Researcher: An arginine on a strand of the target, a phage tail assembly protein from Alteromonadales, lies where CDR2 and CDR3 of our nanobody meet.

The target reads: MNQKNTSLITMVRAAVELDYPIKRGDKEIKTIELRKPRAGEMRGLSLTDVLQMEFNALNRLLPRITNPALTEAEIMNLDPADLLQIGSEVTSFLLSKKMRGEMNEDVYQSS

The starting nanobody reads: EVQLLESGGGLVQPGGSLRLSCAASGRTSSIKLMGWFRQAPGKGREFVATIWRANGTAYYGDSVKGRFTISRDNSKNTAYLQMNSLRAEDTAVYYCAASLSSRVDDDPEGVMNYWGQGTQVTVSS

A model of the two together, with the target as the first chain:
Amino acid sequence: MNQKNTSLITMVRAAVELDYPIKRGDKEIKTIELRKPRAGEMRGLSLTDVLQMEFNALNRLLPRITNPALTEAEIMNLDPADLLQIGSEVTSFLLSKKMRGEMNEDVYQSS
Amino acid sequence: EVQLLESGGGLVQPGGSLRLSCAASGRTSSIKLMGWFRQAPGKGREFVATIWRANGTAYYGDSVKGRFTISRDNSKNTAYLQMNSLRAEDTAVYYCAASLSSRVDDDPEGVMNYWGQGTQVTVSS
Repeated sequence: MNQKNTSLITMVRAAVELDYPIKRGDKEIKTIELRKPRAGEMRGLSLTDVLQMEFNALNRLLPRITNPALTEAEIMNLDPADLLQIGSEVTSFLLSKKMRGEMNEDVYQSS
Repeated sequence: EVQLLESGGGLVQPGGSLRLSCAASGRTSSIKLMGWFRQAPGKGREFVATIWRANGTAYYGDSVKGRFTISRDNSKNTAYLQMNSLRAEDTAVYYCAASLSSRVDDDPEGVMNYWGQGTQVTVSS
């Protein structure tokens, strides 16, 4: 049983602030919430392709894990810098805790 | 390099309210997540609340949900914790924390890069 002081946080997530907001009618999407995919949401996708930020893999995955949920058309029209930032967050979700940026000096205070 | 300074702690009666502030200074443009943790005597540090600076979305620990509200003012590089309906068990040193990552993790303490010195909150009748 994994007891955490974060019982309200049941899924890992991150936010990406877009350099070029997505327009939806009169509104703009300026920030995308990404959540860590569940295993079922990876169905039909190559983990290697996602880790390498292969576009077709991201284009199929992102509608499943974004809030607001992005369409494939919107993803196709993202600025490449925004797509790179989103892909970077996605790949970090797939790394184990050991593999994530453990070069930070905060390991001692967290444990 | 980021420095965090908490203020607003003190003594308050049960049922009372208190507002904590955490001012960030230094290279604050890199901060994406701010949060509050607390540590009661003899206990481990407990997650209280966290907020994304980008859009103000907040997450709360179970023990404070509905009673505490985290907010931020990006123009002042400051996060706030409004604490209402305070109880004796809320007595703790409250720490501000900040992260260069927007990641909200099932171990929220582990994503934090910077910590304040803490401010004492005491709820006593």

Modeller: That is Arg13, numbering each chain sequentially rather than by an antibody scheme. All structures and effects on binding here are computed, not measured. Each round mutates the nanobody and is compared with the parent sequence, the best so far.

Researcher: Trp52 in CDR2 rests against target Arg13, Ala14, Ala15 and Glu33. If I introduce W52F, does predicted binding go down?

Modeller: Yes, it drops sharply, and no reliable binding arrangement emerges. The smaller ring probably cannot cover the same stretch of strand.

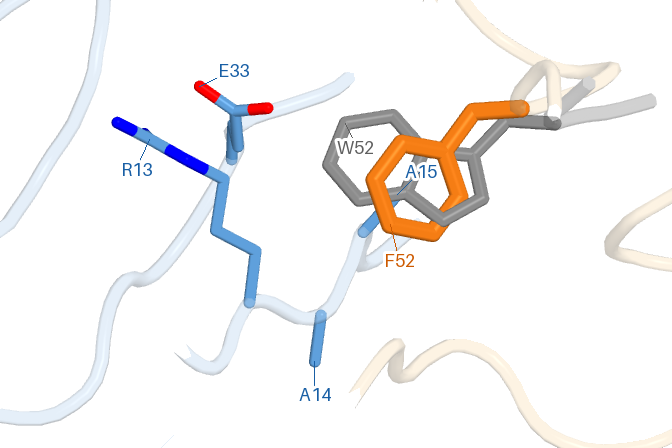
W52F beside target Arg13, Ala14, Ala15 and Glu33, with the old side chain gray, the new one orange and target residues blue. Each close-up shows one of several predicted models, with close polar atoms joined by dashes; the description keeps to bonds found in a majority of the models.

Researcher: Arg103 in CDR3 touches target Val12 and Arg100, despite the latter's matching charge. What's R103Y likely to do to binding?

Modeller: Likely diminish it greatly, leaving the complex uncertain. Tyrosine removes the like charge, but a rigid ring may not fit where a flexible chain does.

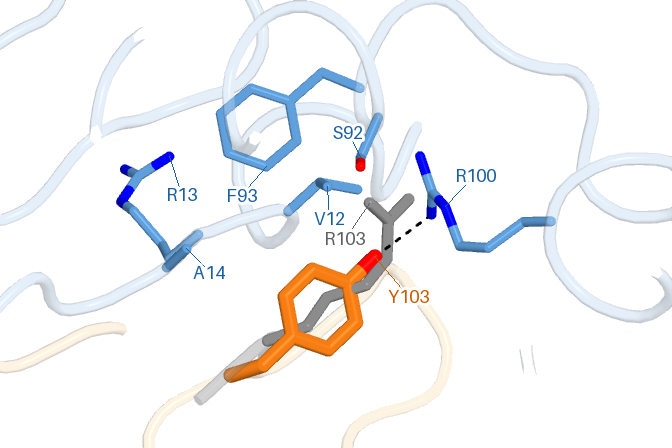
R103Y with target Val12, Arg13, Ser92, Phe93 and Arg100.

Researcher: Gly110 in CDR3 has no lasting target contact. Is G110R expected to be affinity-enhancing or affinity-reducing?

Modeller: Expected to be strongly reducing, with no dependable placement of the nanobody. Lost contacts cannot explain that; perhaps the loop needs glycine's backbone freedom.

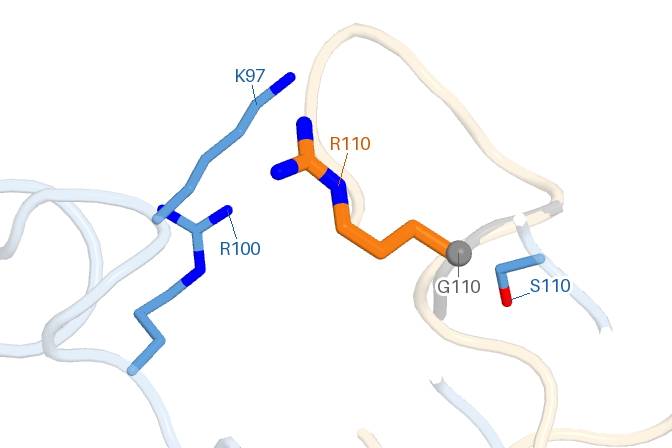
G110R laid onto the parent's pose, with the target's Lys97, Arg100 and Ser110.

Researcher: Val104 in CDR3 leans on target Ile9 and forms a backbone-to-backbone hydrogen bond with Arg13. Does V104I lower predicted binding?

Modeller: Yes, steeply, and the docking becomes unclear. Even one extra carbon may push the backbones out of hydrogen-bonding position.

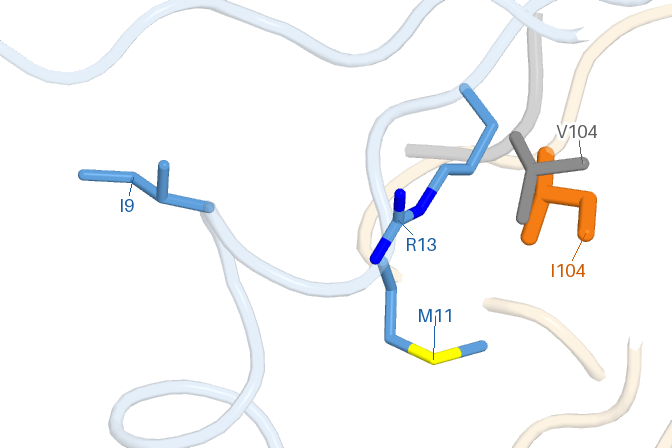
V104I with target Ile9, Met11 and Arg13.

Researcher: Thr57 in CDR2 makes no consistent contact with the target. What's T57R likely to do to binding?

Modeller: Likely enhance it. Arg57 lies against target Glu33 and forms a salt bridge with it, the nanobody shifts, and its Arg103 gains a hydrogen bond to target Ser92. A long, positive side chain seems to reach an acid that threonine cannot. T57R joins the parent sequence.

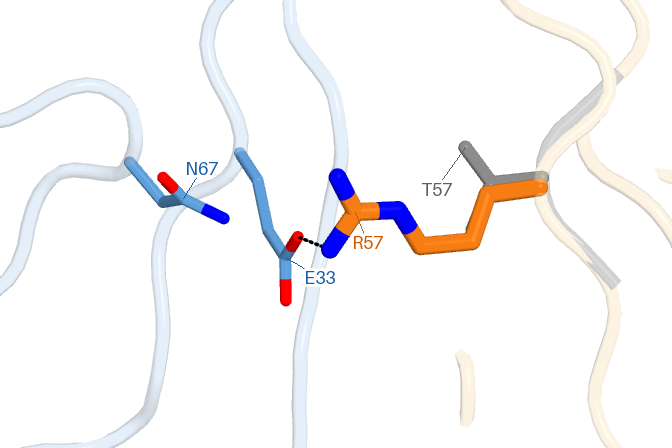
T57R with target Glu33 and Asn67.

Researcher: In this parent, Trp52 still covers target Arg13 through Ala15, plus Glu33. Is W52F expected to enhance or reduce affinity now?

Modeller: Expected to reduce it heavily, again without a credible complex. The new salt bridge apparently cannot make up for a smaller ring.

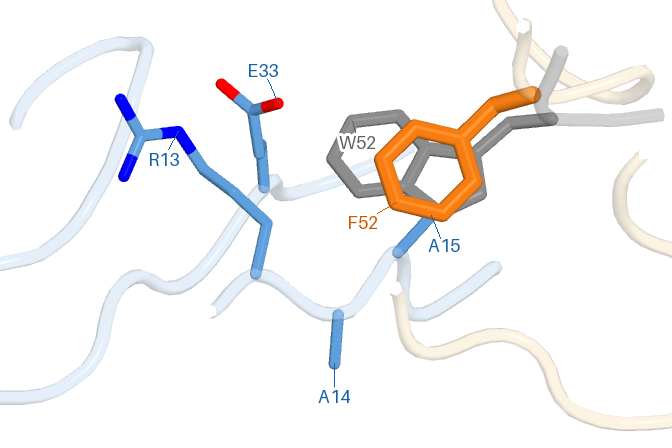
W52F in the Arg57 parent, with target Arg13, Ala14, Ala15 and Glu33.

Researcher: Arg103 now hydrogen-bonds to target Ser92 while touching Val12 and Arg100. If I introduce R103Q, does predicted binding go down?

Modeller: Yes, it plunges, and no position is convincing. Both neutral replacements do badly, so arginine's reach or charge probably outweighs any repulsion from target Arg100.

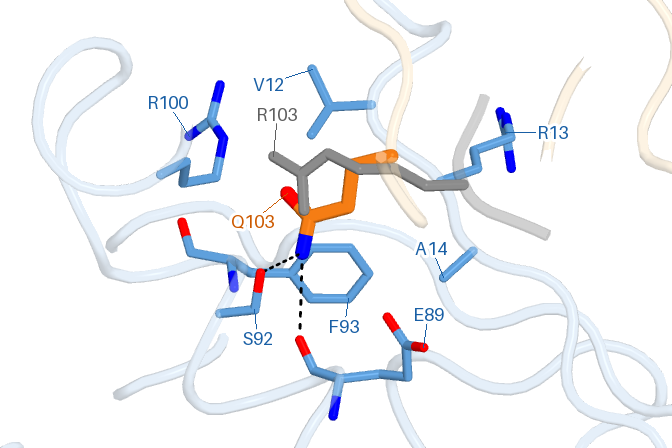
R103Q with target Val12, Glu89, Ser92, Phe93 and Arg100.

Researcher: Asp106 in CDR3 touches target Val12 and forms a salt bridge with Lys97. What's D106E likely to do to binding?

Modeller: Likely next to nothing. Glu106 keeps the Val12 contact but loses the bridge, and the nanobody moves, taking its Ala54 off target Glu17. That suggests the bridge contributes little. The parent sequence keeps Asp106.

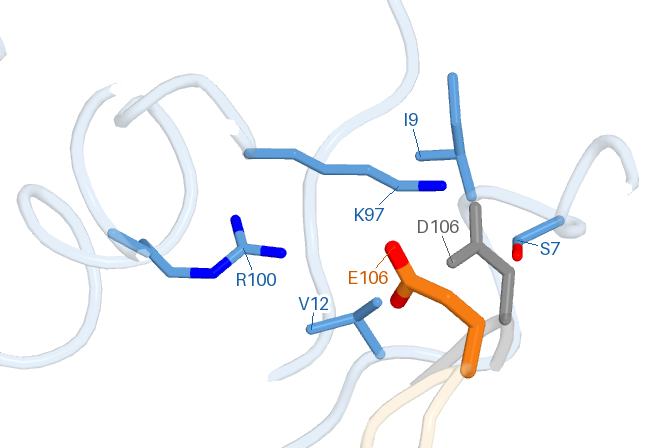
D106E with target Ile9, Val12, Lys97 and Arg100.

Researcher: Take that same Asp106, against target Val12 and Lys97. Is D106P expected to be affinity-enhancing or affinity-reducing?

Modeller: Expected to be enhancing. Pro106 gives up the salt bridge and nestles against target Ile9, Thr10, Met11 and Val12. As the nanobody resettles, its Asn55 gains a hydrogen bond to target Glu33 and its Tyr59 loses one. Proline's nonpolar ring probably suits this largely hydrophobic stretch, and may stiffen the loop. The parent sequence now carries T57R+D106P.

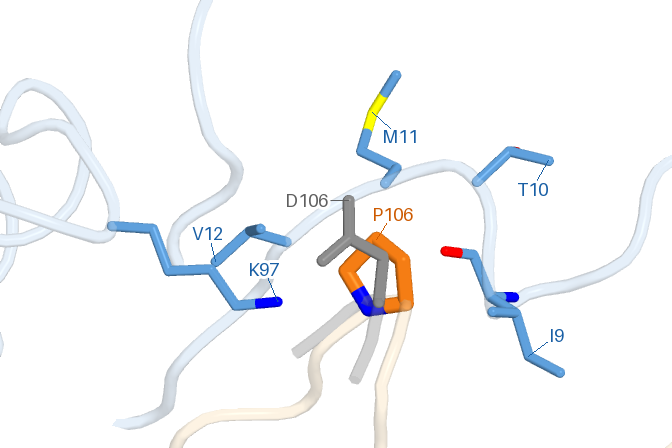
D106P with target Ile9, Thr10, Met11, Val12 and Lys97.

Researcher: Tyr59 in CDR2 lies against target Arg13. With Y59T, does predicted binding go down?

Modeller: Yes, it drops. Thr59 touches target Ile9 and hydrogen-bonds to Arg13, and the nanobody's Val104 gains side contact with Arg13. These apparently fall short of a broad aromatic ring against arginine.

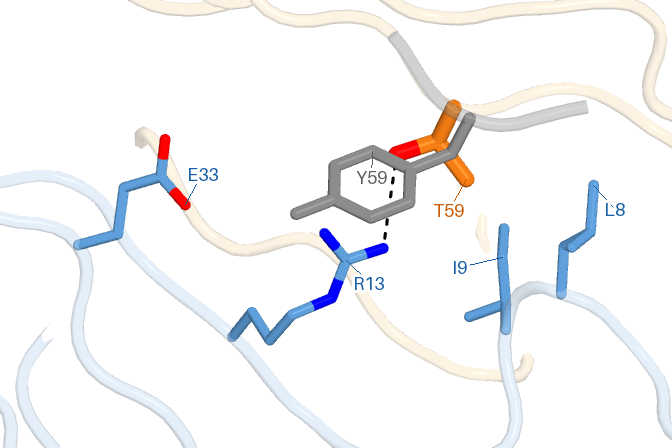
Y59T with target Leu8, Ile9, Arg13 and Glu33.

Researcher: What's Y59K likely to do, replacing that same ring beside target Arg13?

Modeller: Likely diminish binding severely, leaving no trustworthy arrangement. Lysine removes the ring and puts a positive charge near Arg13, which plausibly compounds the loss.

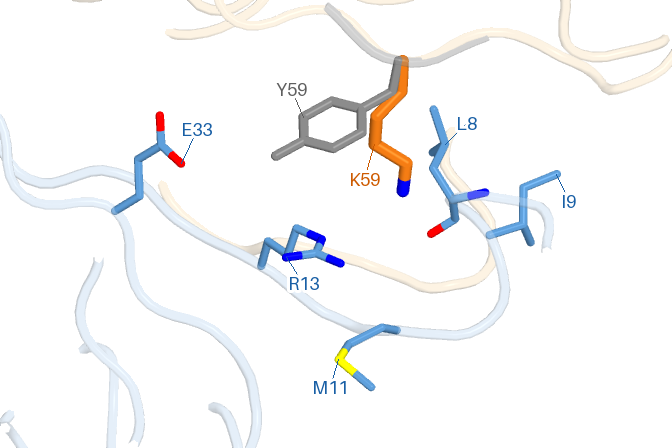
Y59K laid onto the parent's pose, with target Leu8, Ile9, Arg13 and Glu33.

Researcher: Asn55 in CDR2 touches target Thr31 and hydrogen-bonds to Glu33. Is N55K expected to enhance or reduce affinity?

Modeller: Expected to reduce it. Lys55 still touches Thr31 but loses the hydrogen bond and forms no salt bridge. With the nanobody's Arg57 already paired to Glu33, a short neutral donor may fit better than another positive charge.

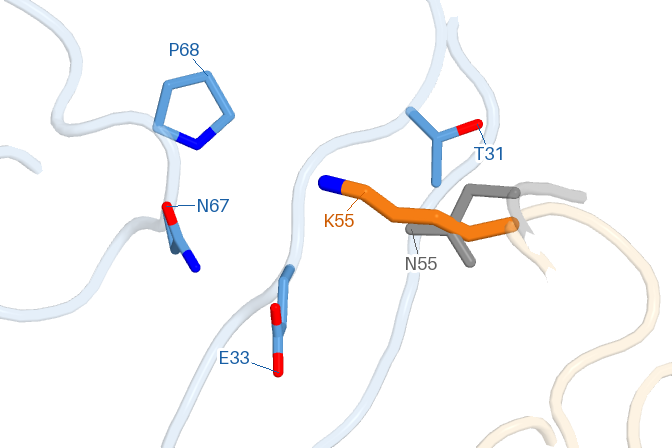
N55K with target Thr31, Glu33 and Asn67.

Researcher: Asp107 in CDR3 only grazes target Lys97. If I introduce D107S, does predicted binding go down?

Modeller: Yes, a long way. Ser107 grazes Lys97 too, so the contacts don't explain it. The acid might support the loop's shape or attract the target's positive charges from a distance.

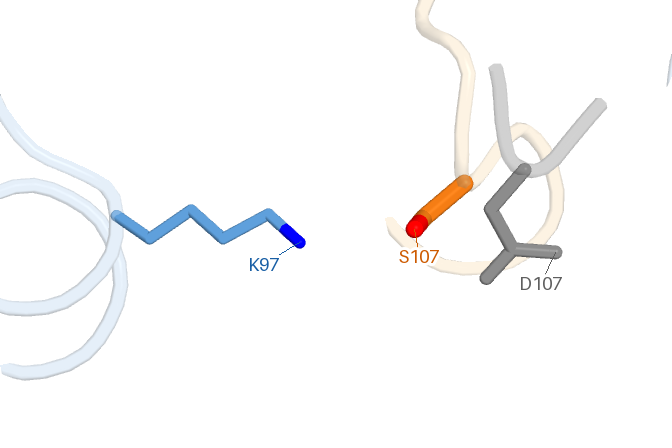
D107S with target Lys97.

Researcher: Ser102 in CDR3 sits against target Ala15 and hydrogen-bonds to its backbone. What's S102F likely to do to binding?

Modeller: Likely diminish it drastically, and the nanobody finds no clear seat. Phenylalanine lacks the hydroxyl and is probably too bulky so close to the strand.

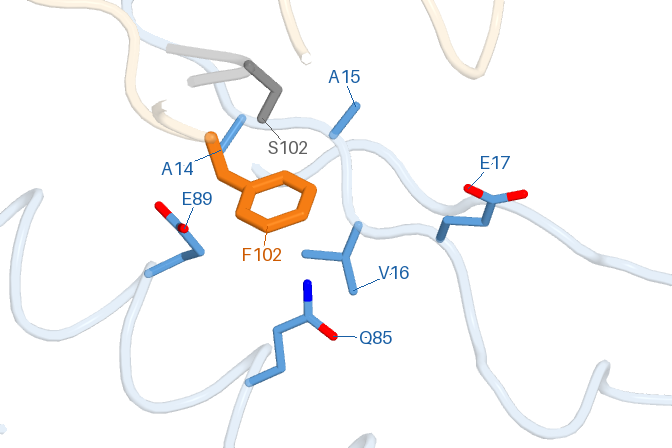
S102F with target Ala14, Ala15, Val16 and Glu89.

Researcher: Pro106 contacts the target from Ile9 through Val12. Is P106K expected to be affinity-enhancing or affinity-reducing?

Modeller: Expected to be strongly reducing, with the docking unresolved. Lysine gives up the compact ring and brings positive charge toward target Lys97. Since both acids fare better here, the sign of the charge may matter.

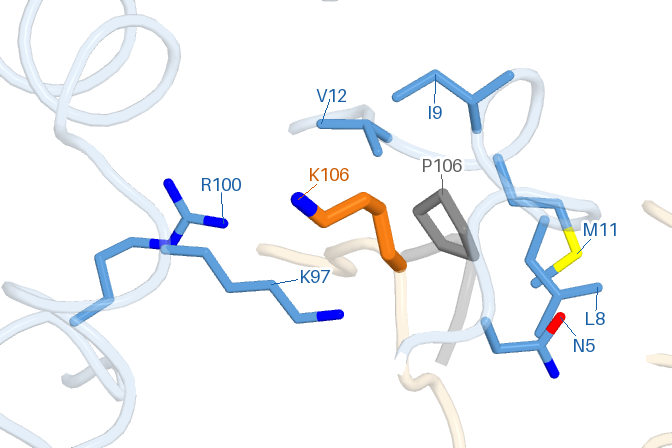
P106K with target Ile9, Met11, Val12, Lys97 and Arg100.

Researcher: Asp105 in CDR3 starts out in a salt bridge with target Arg100, but in this parent just brushes Ile9 and Val12. Does D105F lower predicted binding?

Modeller: Yes, sharply, and no reliable complex appears. Such light contacts hardly account for it. The ring may crowd the loop, or the negative charge may still matter near Arg100.

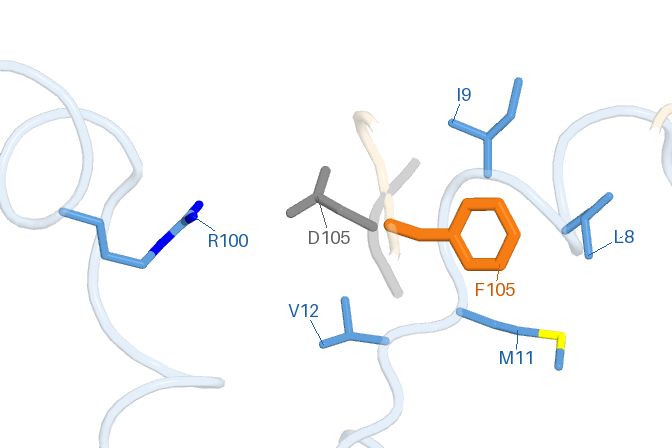
D105F with target Ile9, Met11, Val12 and Arg100.

Researcher: Back at Tyr59, resting on target Arg13, what's Y59M likely to do to binding?

Modeller: Likely diminish it. Met59 contacts target Leu8 and Ile9 instead of Arg13, and the nanobody's Pro106 loses touch with Ile9. Hydrophobic contact nearby seems a poor substitute for the ring on arginine.

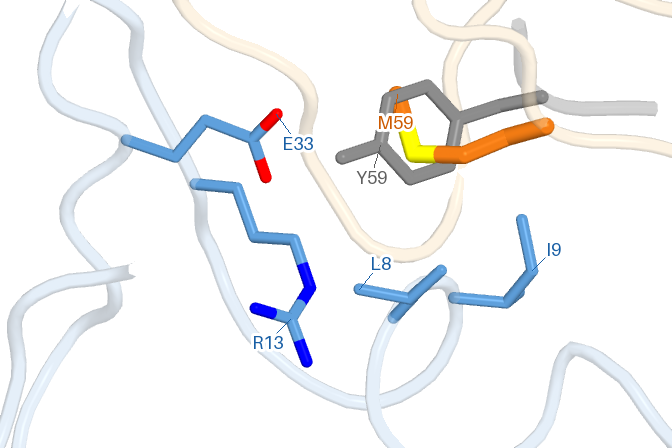
Y59M with target Leu8, Ile9, Arg13 and Glu33.

Researcher: Ser102 still has its hydrogen bond to the backbone of target Ala15. Is S102E expected to enhance or reduce affinity?

Modeller: Expected to reduce it greatly, with no convincing placement. Glutamate, like phenylalanine, is larger and lacks the hydroxyl, and target Glu89 may also repel it.

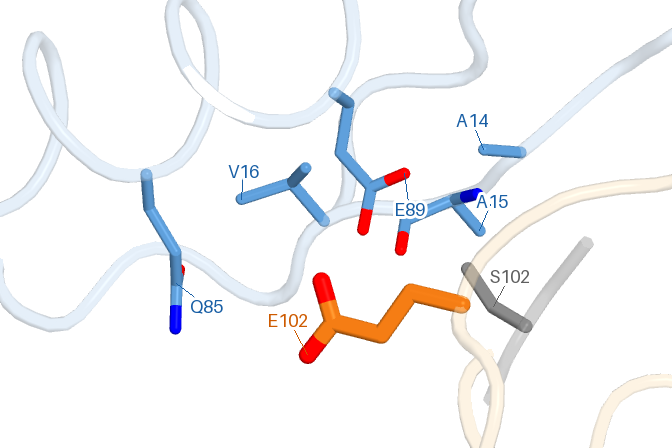
S102E laid onto the parent's pose, with target Ala14, Ala15, Gln85 and Glu89.

Researcher: If I introduce Y59P, where tyrosine meets target Arg13, does predicted binding go down?

Modeller: Yes, it falls steeply, and the complex is left uncertain. Proline removes the aromatic face and may also distort the nanobody's backbone.

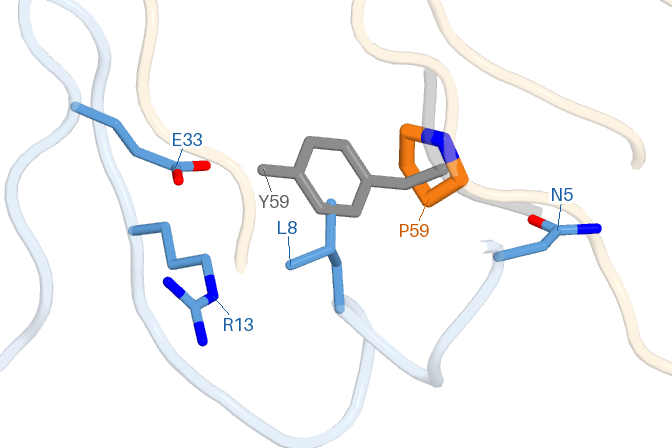
Y59P with target Leu8, Arg13 and Glu33.

Researcher: Which design comes out best overall?

Modeller: T57R+D106P. It is predicted to bind far better than the starting nanobody, although confidence in its interface is only moderate.

Its sequence is: EVQLLESGGGLVQPGGSLRLSCAASGRTSSIKLMGWFRQAPGKGREFVATIWRANGRAYYGDSVKGRFTISRDNSKNTAYLQMNSLRAEDTAVYYCAASLSSRVDPDPEGVMNYWGQGTQVTVSS

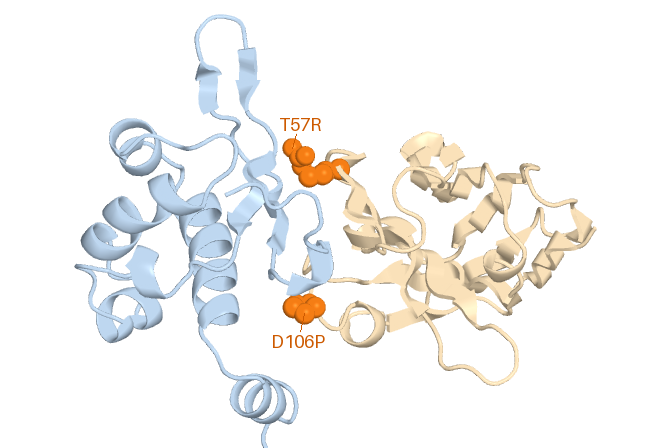
The whole final complex, with the target pale blue, the nanobody pale orange and the side chains of Arg57 and Pro106 as orange spheres.

Researcher: What does this target want from a binder?

Modeller: The predictions favor a close fit along the target strand from Arg13 to Ala15. The nanobody supplies it with large aromatics at Trp52 and Tyr59, a small hydroxyl at Ser102, and Val104 pairing backbone to backbone. At target Glu33 they favor the long, positive Arg57 together with the neutral hydrogen-bond donor Asn55. Against target Ile9 through Val12, they prefer the compact, nonpolar Pro106 to an acid.

They also favor keeping the nanobody's Arg103 despite the like charge nearby, along with Asp105, Asp107 and Gly110, which touch little but fare badly with the replacements tried. They argue against shrinking the aromatics, adding bulk at binder positions 102 and 104, or putting lysine at 55, 59 or 106.